# Fitting a helical minibinder to KH homology domain-containing protein 1-like

The site on eutherian KH homology domain-containing protein 1-like poses a problem of mixed chemistry: a binder has to cover a patch of aromatic and aliphatic side chains while accommodating the charged groups on either side. A 72-residue minibinder was varied against this surface. None of these binders was made or assayed, so all structures and effects on binding are predictions.

Target sequence: MDIDGFNENAWWTLPENFDVPLVTFIDEAQEEHIFGHEDVYLRSIELHSNTLIQLERWFTASGQTRVTVVGPLRAKRWLMDMIRSVGSQQAYHQARGEKMLHRVQNQPLTKADLDNSFSMLAYIFGLILDMVFGF

Starting binder: LKVSMLKYMLLFVRKQIKYAVKDGDERDDIMELMKELEDLYREMKEKAKNDDDMELVRKAYDKVVEIENLLS

Co-folded model of the target and the binder:
Amino acid sequence: MDIDGFNENAWWTLPENFDVPLVTFIDEAQEEHIFGHEDVYLRSIELHSNTLIQLERWFTASGQTRVTVVGPLRAKRWLMDMIRSVGSQQAYHQARGEKMLHRVQNQPLTKADLDNSFSMLAYIFGLILDMVFGF
Amino acid sequence: LKVSMLKYMLLFVRKQIKYAVKDGDERDDIMELMKELEDLYREMKEKAKNDDDMELVRKAYDKVVEIENLLS
């Protein structure tokens, strides 16, 4: 029996969700922190966030891993925000990132989670970019 | 359909096959399709800038459908 609605609107059935991948770089310690030893949490994070995550280890000469996130726009932006926040040197950003990480490791993200991923700073930076560069 | 989109669709399918193998499903037909998808993926990466992109897209799409049929 197909569980109705669980896979009827799966994100990977829409080709546009594979467009415009987002990329960032993390070191080995950050990869182990976010994705666990030998990436044991990778599958759960992908499932809970409705994304595809490619990890390319030793991508840079310094040993950084290239992280590529593919999926619905709000989901991949949420993940990028989480990854960057976890690695932030500012304590309250890092604390927010840790909460996001724990959330996605343990349970599916909700629409409310995705809508709350934008910070006031990101909004303000967007306005500044529009004013300065004509976006 | 952009070549970059197809590349990531194929990577997604490869992961689903890899997870199925890790869960103990080691069927020869799944392993053969995984090999074919890896070869198609490499071909697309090398040919992304030429007029053969539409043929690569069609080949990759056919493999996605074939794998979906095997996994259903």

At the start, the binder's first helix laid Met5, Tyr8, Met9, Leu11 and Phe12 across the patch around target Phe18 and Leu52. Binder Lys2 paired with target Asp19 at one end, while binder Lys15, Tyr19 and Asp23 met target Arg43 and Glu46 at the other. Each variant was built from, and compared with, the working design, meaning the best binder up to that point.

## The hydrophobic patch and the helix behind it

The paired substitutions M5I and Y8V decreased predicted affinity. Binder Met5 had rested against target Pro15, Phe18 and Asp19, and binder Tyr8 had covered target Phe18, Pro21, Leu52, Thr68 and Val70. The variant could not be placed reliably on the target. Shorter, beta-branched side chains probably lacked the reach, although the two effects cannot be separated.

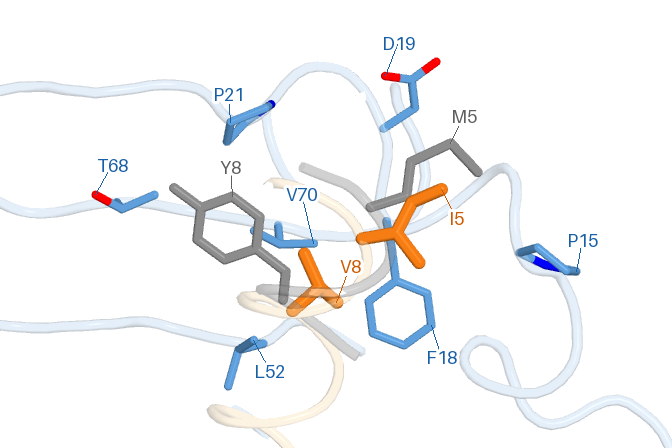
M5I and Y8V overlaid on the earlier pose, with old side chains in gray, new ones in orange, and target residues, including Pro15, Phe18 and Leu52, in blue. In every panel, a dashed line is a polar contact in that particular model; the discussion ignores those that don't recur across predictions.

M34F scored above the starting binder and became the working design. Neither methionine nor phenylalanine at this second-helix position touched the target consistently, so the contacts do not explain the gain. The ring may have improved the binder's internal packing.

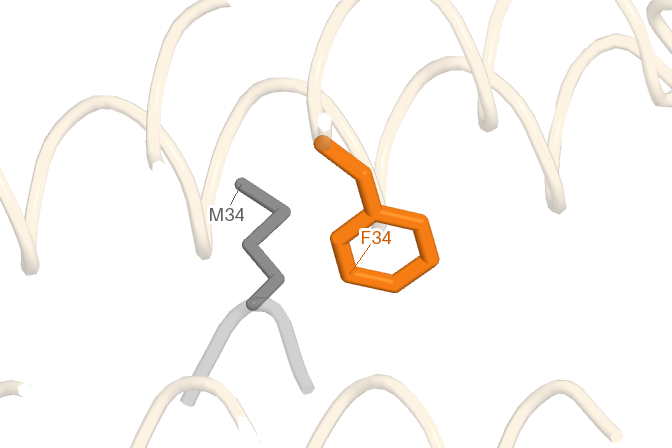
M34F, with the old binder overlaid on the new pose and no target residue near enough to draw.

## The charged edge at target Arg43 and Glu46

Y19W brought a predicted loss. Binder Tyr19 had leaned on target Arg43 and hydrogen-bonded to target Glu46. Tryptophan kept the arginine contact but gave up the hydrogen bond, and binder Lys15 stopped packing against that glutamate. The indole apparently could not offer a donor where the tyrosine hydroxyl had been.

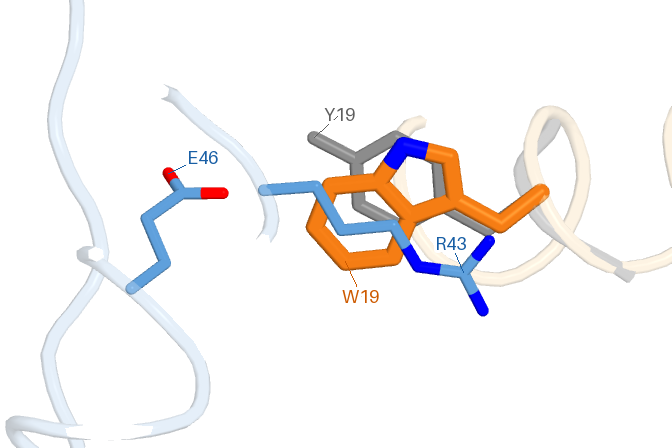
Y19W beside target Arg43 and Glu46.

A variant combining Y19T with E43A scored below the working design. Binder Thr19 only grazed target Arg43 and made no bond to target Glu46, and the salt bridge from binder Asp23 to the arginine disappeared. Binder position 43, on the second helix, had no lasting target contact in either form. Threonine's short reach is a plausible cause, though it was not tested alone.

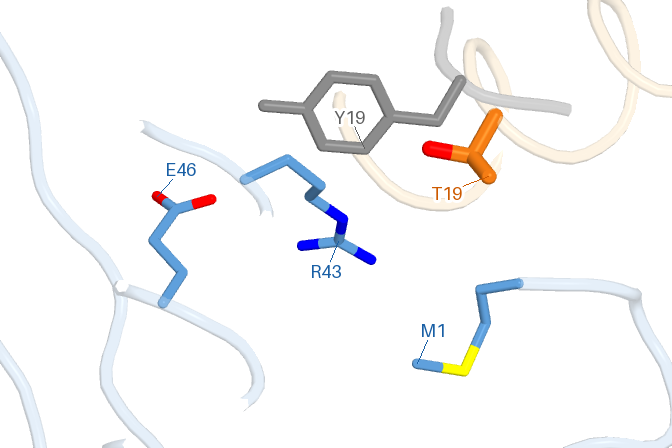
Y19T with target Met1, Arg43 and Glu46.

With K15Q, predicted affinity increased, and the substitution was carried forward. Binder Lys15 had packed against target Glu46 and Leu52, forming a salt bridge with the former and a hydrogen bond to the backbone of target Ile53. Glutamine retained only the Leu52 contact, while binder Tyr8 lost touch with that leucine. These losses do not account for the gain; perhaps a neutral amide cost less to shield from water than a charged amine.

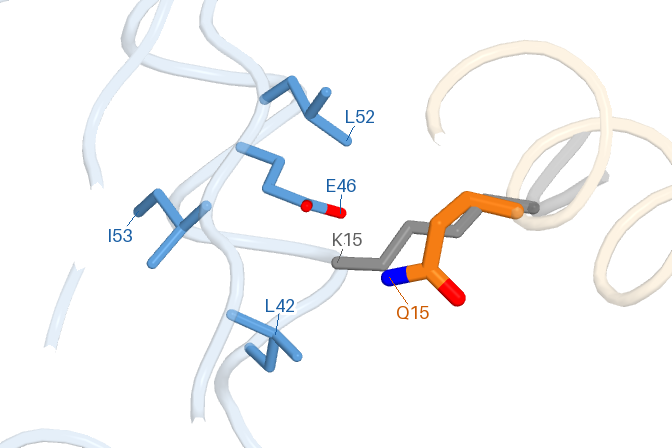
K15Q among target Leu42, Glu46, Leu52 and Ile53.

## The second helix and target Trp12

E38K produced a large predicted loss. Neither side chain engaged the target steadily, yet the polar edge rearranged: binder Tyr19 lost its hydrogen bond to target Glu46, and target Arg43 exchanged its salt bridge with binder Asp23 for a hydrogen bond with binder Gln16. The charge reversal presumably acted indirectly, through the binder's own electrostatics or helix packing.

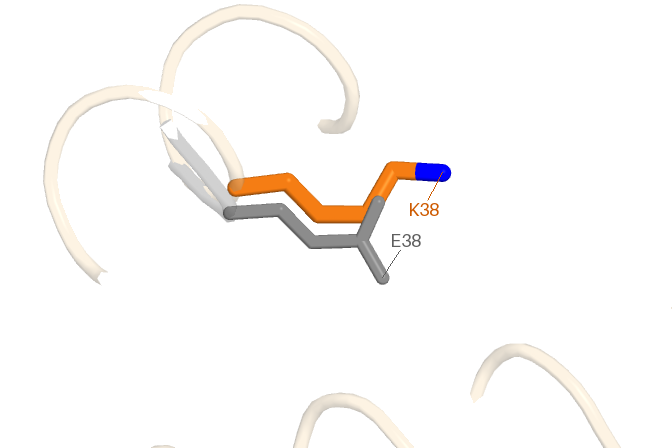
E38K, with no target residue within drawing range.

Together, D29A and I30W scored far below the working design. Binder Asp29 and Ile30 had both lain against target Trp12. The new tryptophan still did, the alanine did not, and the binder shifted on the target. Binder Leu1 and Tyr61 reached target Pro15, binder Lys2 stopped packing against target Asp19, and the polar edge rearranged as it had with E38K. The bulky indole may have displaced the binder, but the alanine could also have contributed.

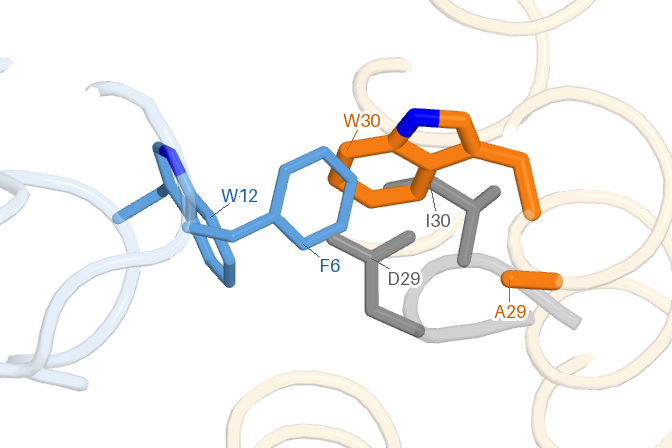
D29A and I30W near target Phe6 and Trp12.

## The central helix face and its scaffold

Predicted affinity decreased with L11Y. Tyrosine met the same target strand residues as leucine, Leu52 and Gln54, so its added bulk found no new partner. Farther along, target Arg43 lost its salt bridge with binder Asp23 and bonded to binder Gln16, which suggests that the ring altered how the helix sat.

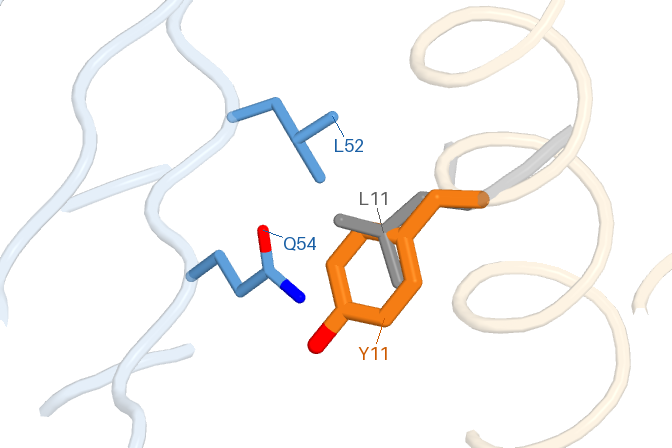
L11Y against target Leu52 and Gln54.

M9Y decreased predicted affinity sharply. The tyrosine touched target Phe18, as the methionine had, but binder Asp29, Ile30 and Leu33 all came away from target Trp12. A flexible methionine can bend into a narrow space, whereas a rigid ring may have propped the second helix away from the target.

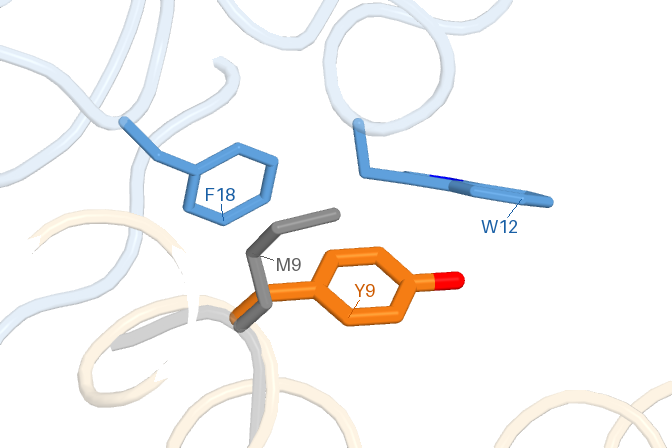
M9Y next to target Trp12 and Phe18.

The I17T variant showed a large predicted loss. Binder Ile17 sat on the first helix without any persistent target contact, yet with threonine there the model gave no dependable binding position. A smaller, more polar residue probably weakened the internal packing that supported this helix.

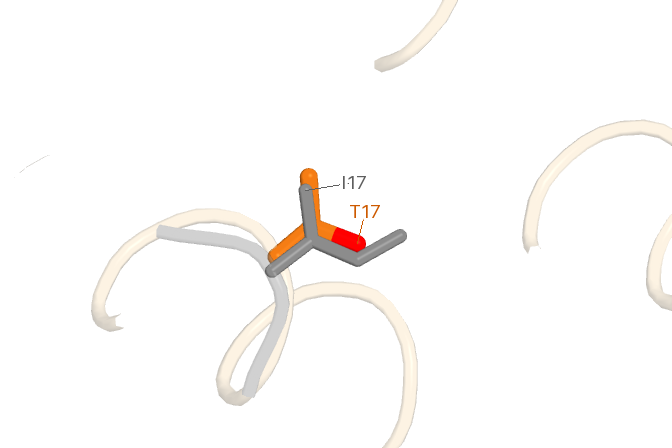
I17T, with no target residue close enough to show.

L11P scored far below the working design. Binder Leu11 had lain over target Leu52 and Gln54, and the variant's placement was too uncertain to assign contacts. Proline lacks the backbone amide hydrogen that a helix needs, so it likely distorted the main binding helix as well as removing the leucine's packing.

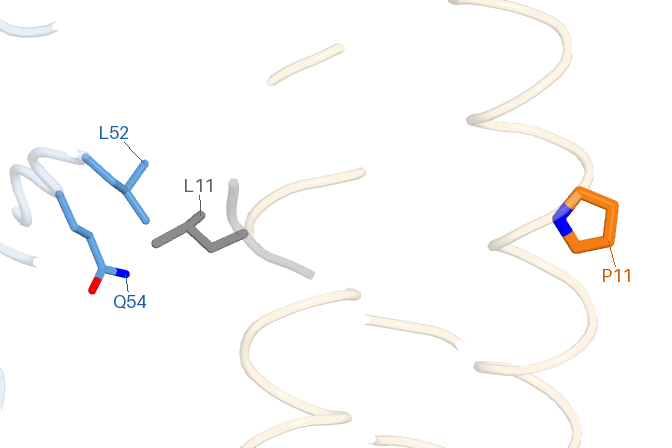
L11P overlaid on the earlier pose, with target Leu52 and Gln54.

For M44Y, on the second helix, the result was a predicted loss. Neither residue held a target contact, but target Trp12 parted from binder Asp29, Ile30 and Leu33 and met binder Glu68 instead, while binder Tyr61 reached target Pro15. The tyrosine may have changed how the supporting helices were presented to the target.

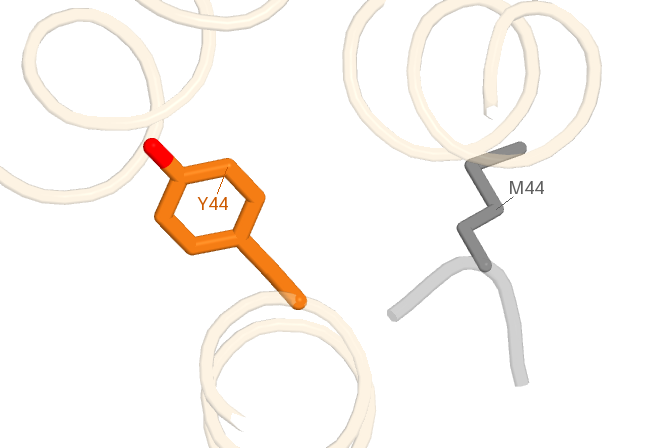
M44Y, with the old binder superimposed on the new pose and no target residue in range.

Predicted affinity decreased steeply with M9F. Where binder Met9 had packed against target Phe18, phenylalanine left the complex without a trustworthy arrangement. Taken with M9Y, this suggests that the difficulty at this position was the aromatic ring itself, with or without a hydroxyl.

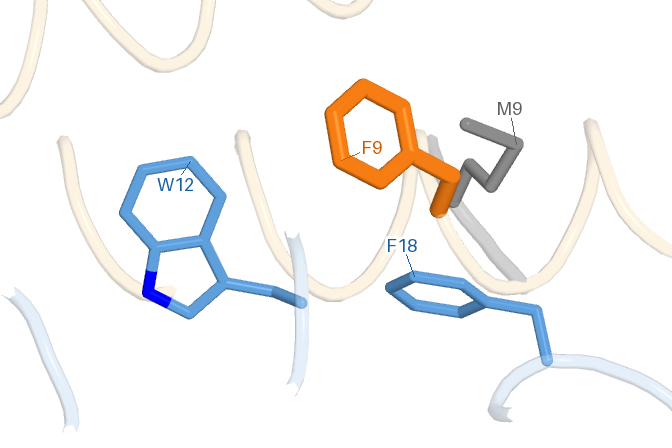
M9F alongside target Trp12 and Phe18.

## The rim at target Asp19 and Gln54

K2H gave a large predicted loss. From the binder's N-terminal loop, Lys2 had packed against target Asp19 and formed a salt bridge with it, whereas histidine made no stable target contact. Being shorter and mostly uncharged at neutral pH, histidine was probably a poor partner for the carboxylate.

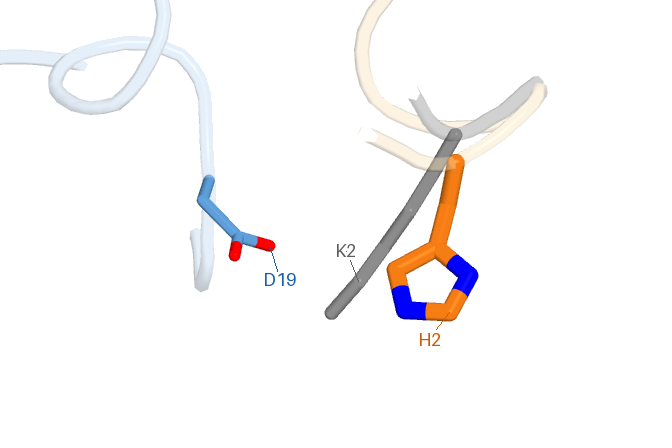
K2H with target Asp19.

K7Y and D28E together gave a large predicted gain, and both entered the working design. Binder Lys7 had made no regular target contact, and the new tyrosine only brushed target Gln54; binder position 28 had no steady partner on the target before or after. Elsewhere, packing appeared between binder Leu1 and target Pro15 and between binder Gln15 and target Glu46, while binder Lys59 approached the like-charged target Arg66. Binder Lys2, Leu11 and Asp29 lost their packing against target Asp19, Leu52 and Trp12, respectively. This mixed exchange does not explain so large a gain, and neither substitution can be credited alone.

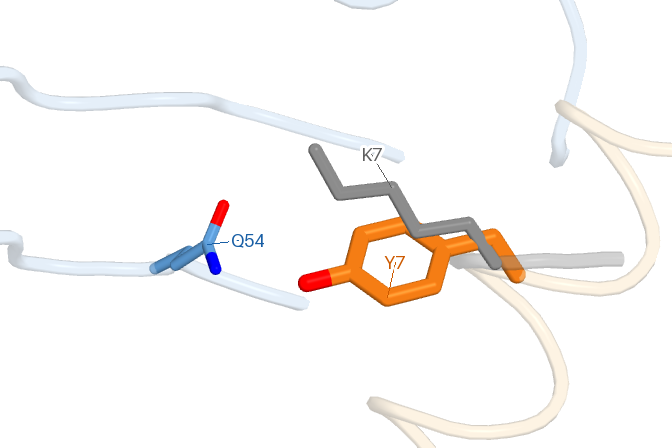
K7Y near target Gln54.

## Polar and aromatic contacts along the first helix

The combination of Q15K and Y41F decreased predicted affinity. By this stage binder Gln15 hydrogen-bonded to target Glu46 and packed against both it and target Leu52. Lysine kept that packing and recovered its salt bridge and its bond to the target Ile53 backbone, while binder position 41 made no steady contact either way. Among other shifts, binder Tyr7 gained a hydrogen bond to target Gln54, binder Tyr19 lost its bond to target Glu46, and binder Leu1 and Met9 left target Pro15. The result agreed with the earlier preference for glutamine, although Y41F may have played a part.

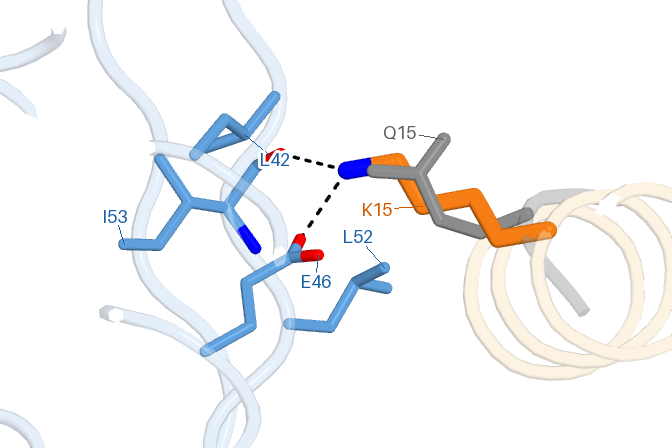
Q15K among target Leu42, Glu46, Leu52 and Ile53.

F12Y left predicted affinity essentially unchanged, and phenylalanine was retained. Both rings nestled against target Trp11, Trp12, Phe18 and Leu52, although binder Met9 lost contact with target Pro15 in the variant. The pocket seemed to accept the hydroxyl without rewarding it.

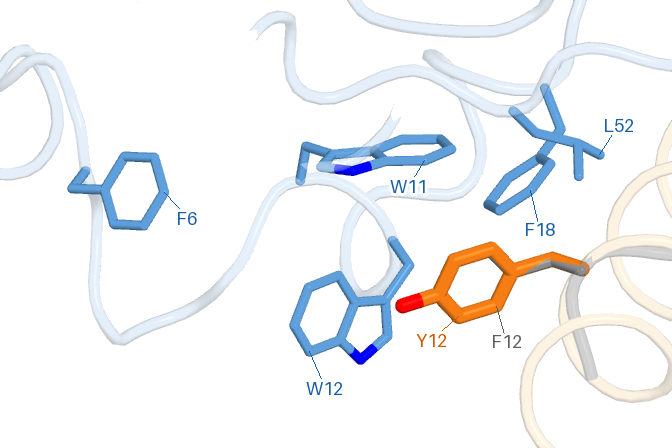
F12Y with target Phe6, Trp11, Trp12, Phe18 and Leu52.

Y19R scored far below the working design. In place of a ring that lay against target Arg43 and bonded to target Glu46, it set a positive charge beside the target's arginine. Binder Leu1, Phe12 and Gln15 also lost their packing against target Pro15, Leu52 and Glu46, respectively. Repulsion plausibly loosened the helix along its length.

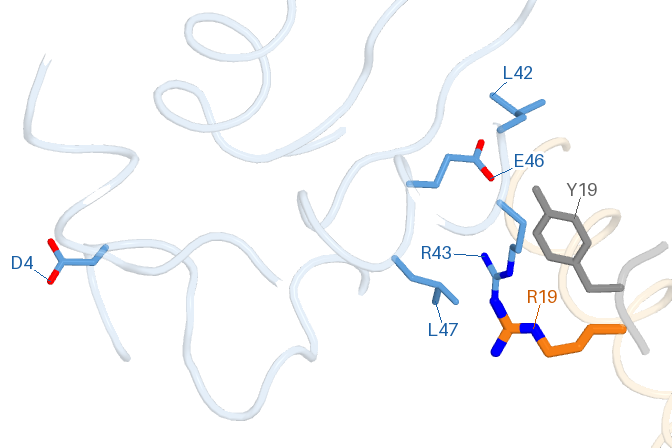
Y19R with nearby target residues, including Arg43 and Glu46.

A large predicted loss followed Y8G. Binder Tyr8 had spanned target Phe18, Pro21, Thr68 and Val70, whereas glycine scarcely reached target Phe18 and Leu52. New contacts from binder Gln15, Tyr19 and Lys63 to target Ile53, Glu46 and Glu56, respectively, did not compensate. Glycine probably left the hydrophobic surface uncovered and made the helix less stable too.

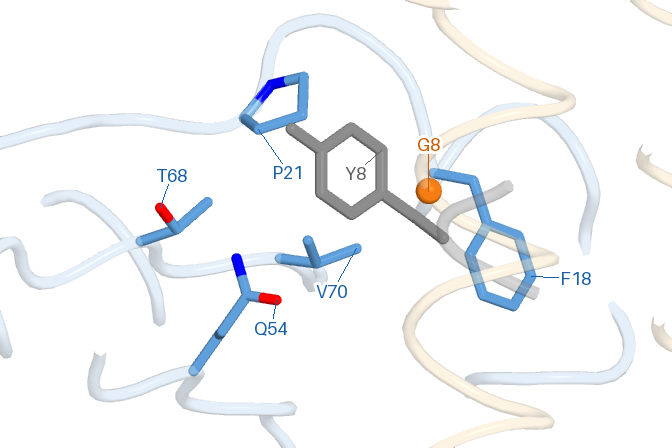
Y8G facing target Phe18, Pro21, Gln54, Thr68 and Val70.

## The interface as a whole

The best design carried K7Y, K15Q, D28E and M34F. Its predicted affinity was far above that of the start, and its interface was modelled with confidence.

Final binder: LKVSMLYYMLLFVRQQIKYAVKDGDEREDIMELFKELEDLYREMKEKAKNDDDMELVRKAYDKVVEIENLLS

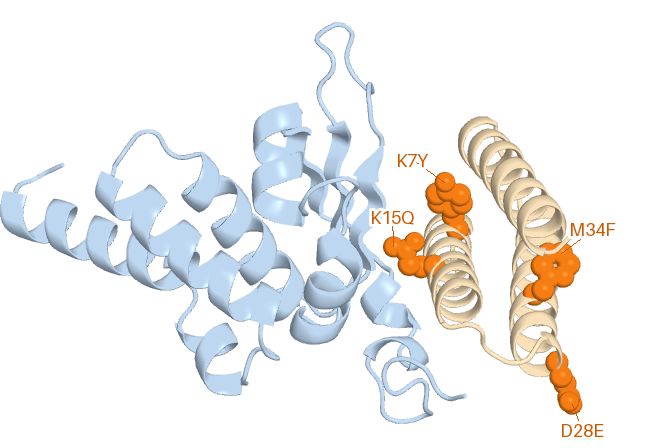
The final complex, with the target in pale blue, the binder in pale orange, and side chains that differ from the start as orange spheres.

The predictions favor an intact first helix with a closely fitted hydrophobic face. On the binder, that means a large ring at position 8, flexible methionine over an aromatic at 9, leucine over tyrosine or proline at 11, and either phenylalanine or tyrosine at 12. Binder Met5 completes this face, though it was never varied alone.

At the edges, they favor binder Lys2 opposite target Asp19, neutral glutamine at binder position 15, and binder Tyr19 with its ring on target Arg43 and its hydroxyl toward target Glu46. The salt bridge from binder Asp23 to that arginine also appears worth preserving, since several lower-scoring variants lost it. Around the main face, they favor binder Phe34 and the pairing of Tyr7 with Glu28, for reasons the contacts leave open.

They disfavor proline or glycine in the binding face, a positive charge at binder position 19, and the replacements tried at binder Ile17, Glu38 and Met44, positions that affected predicted affinity without steadily touching the target.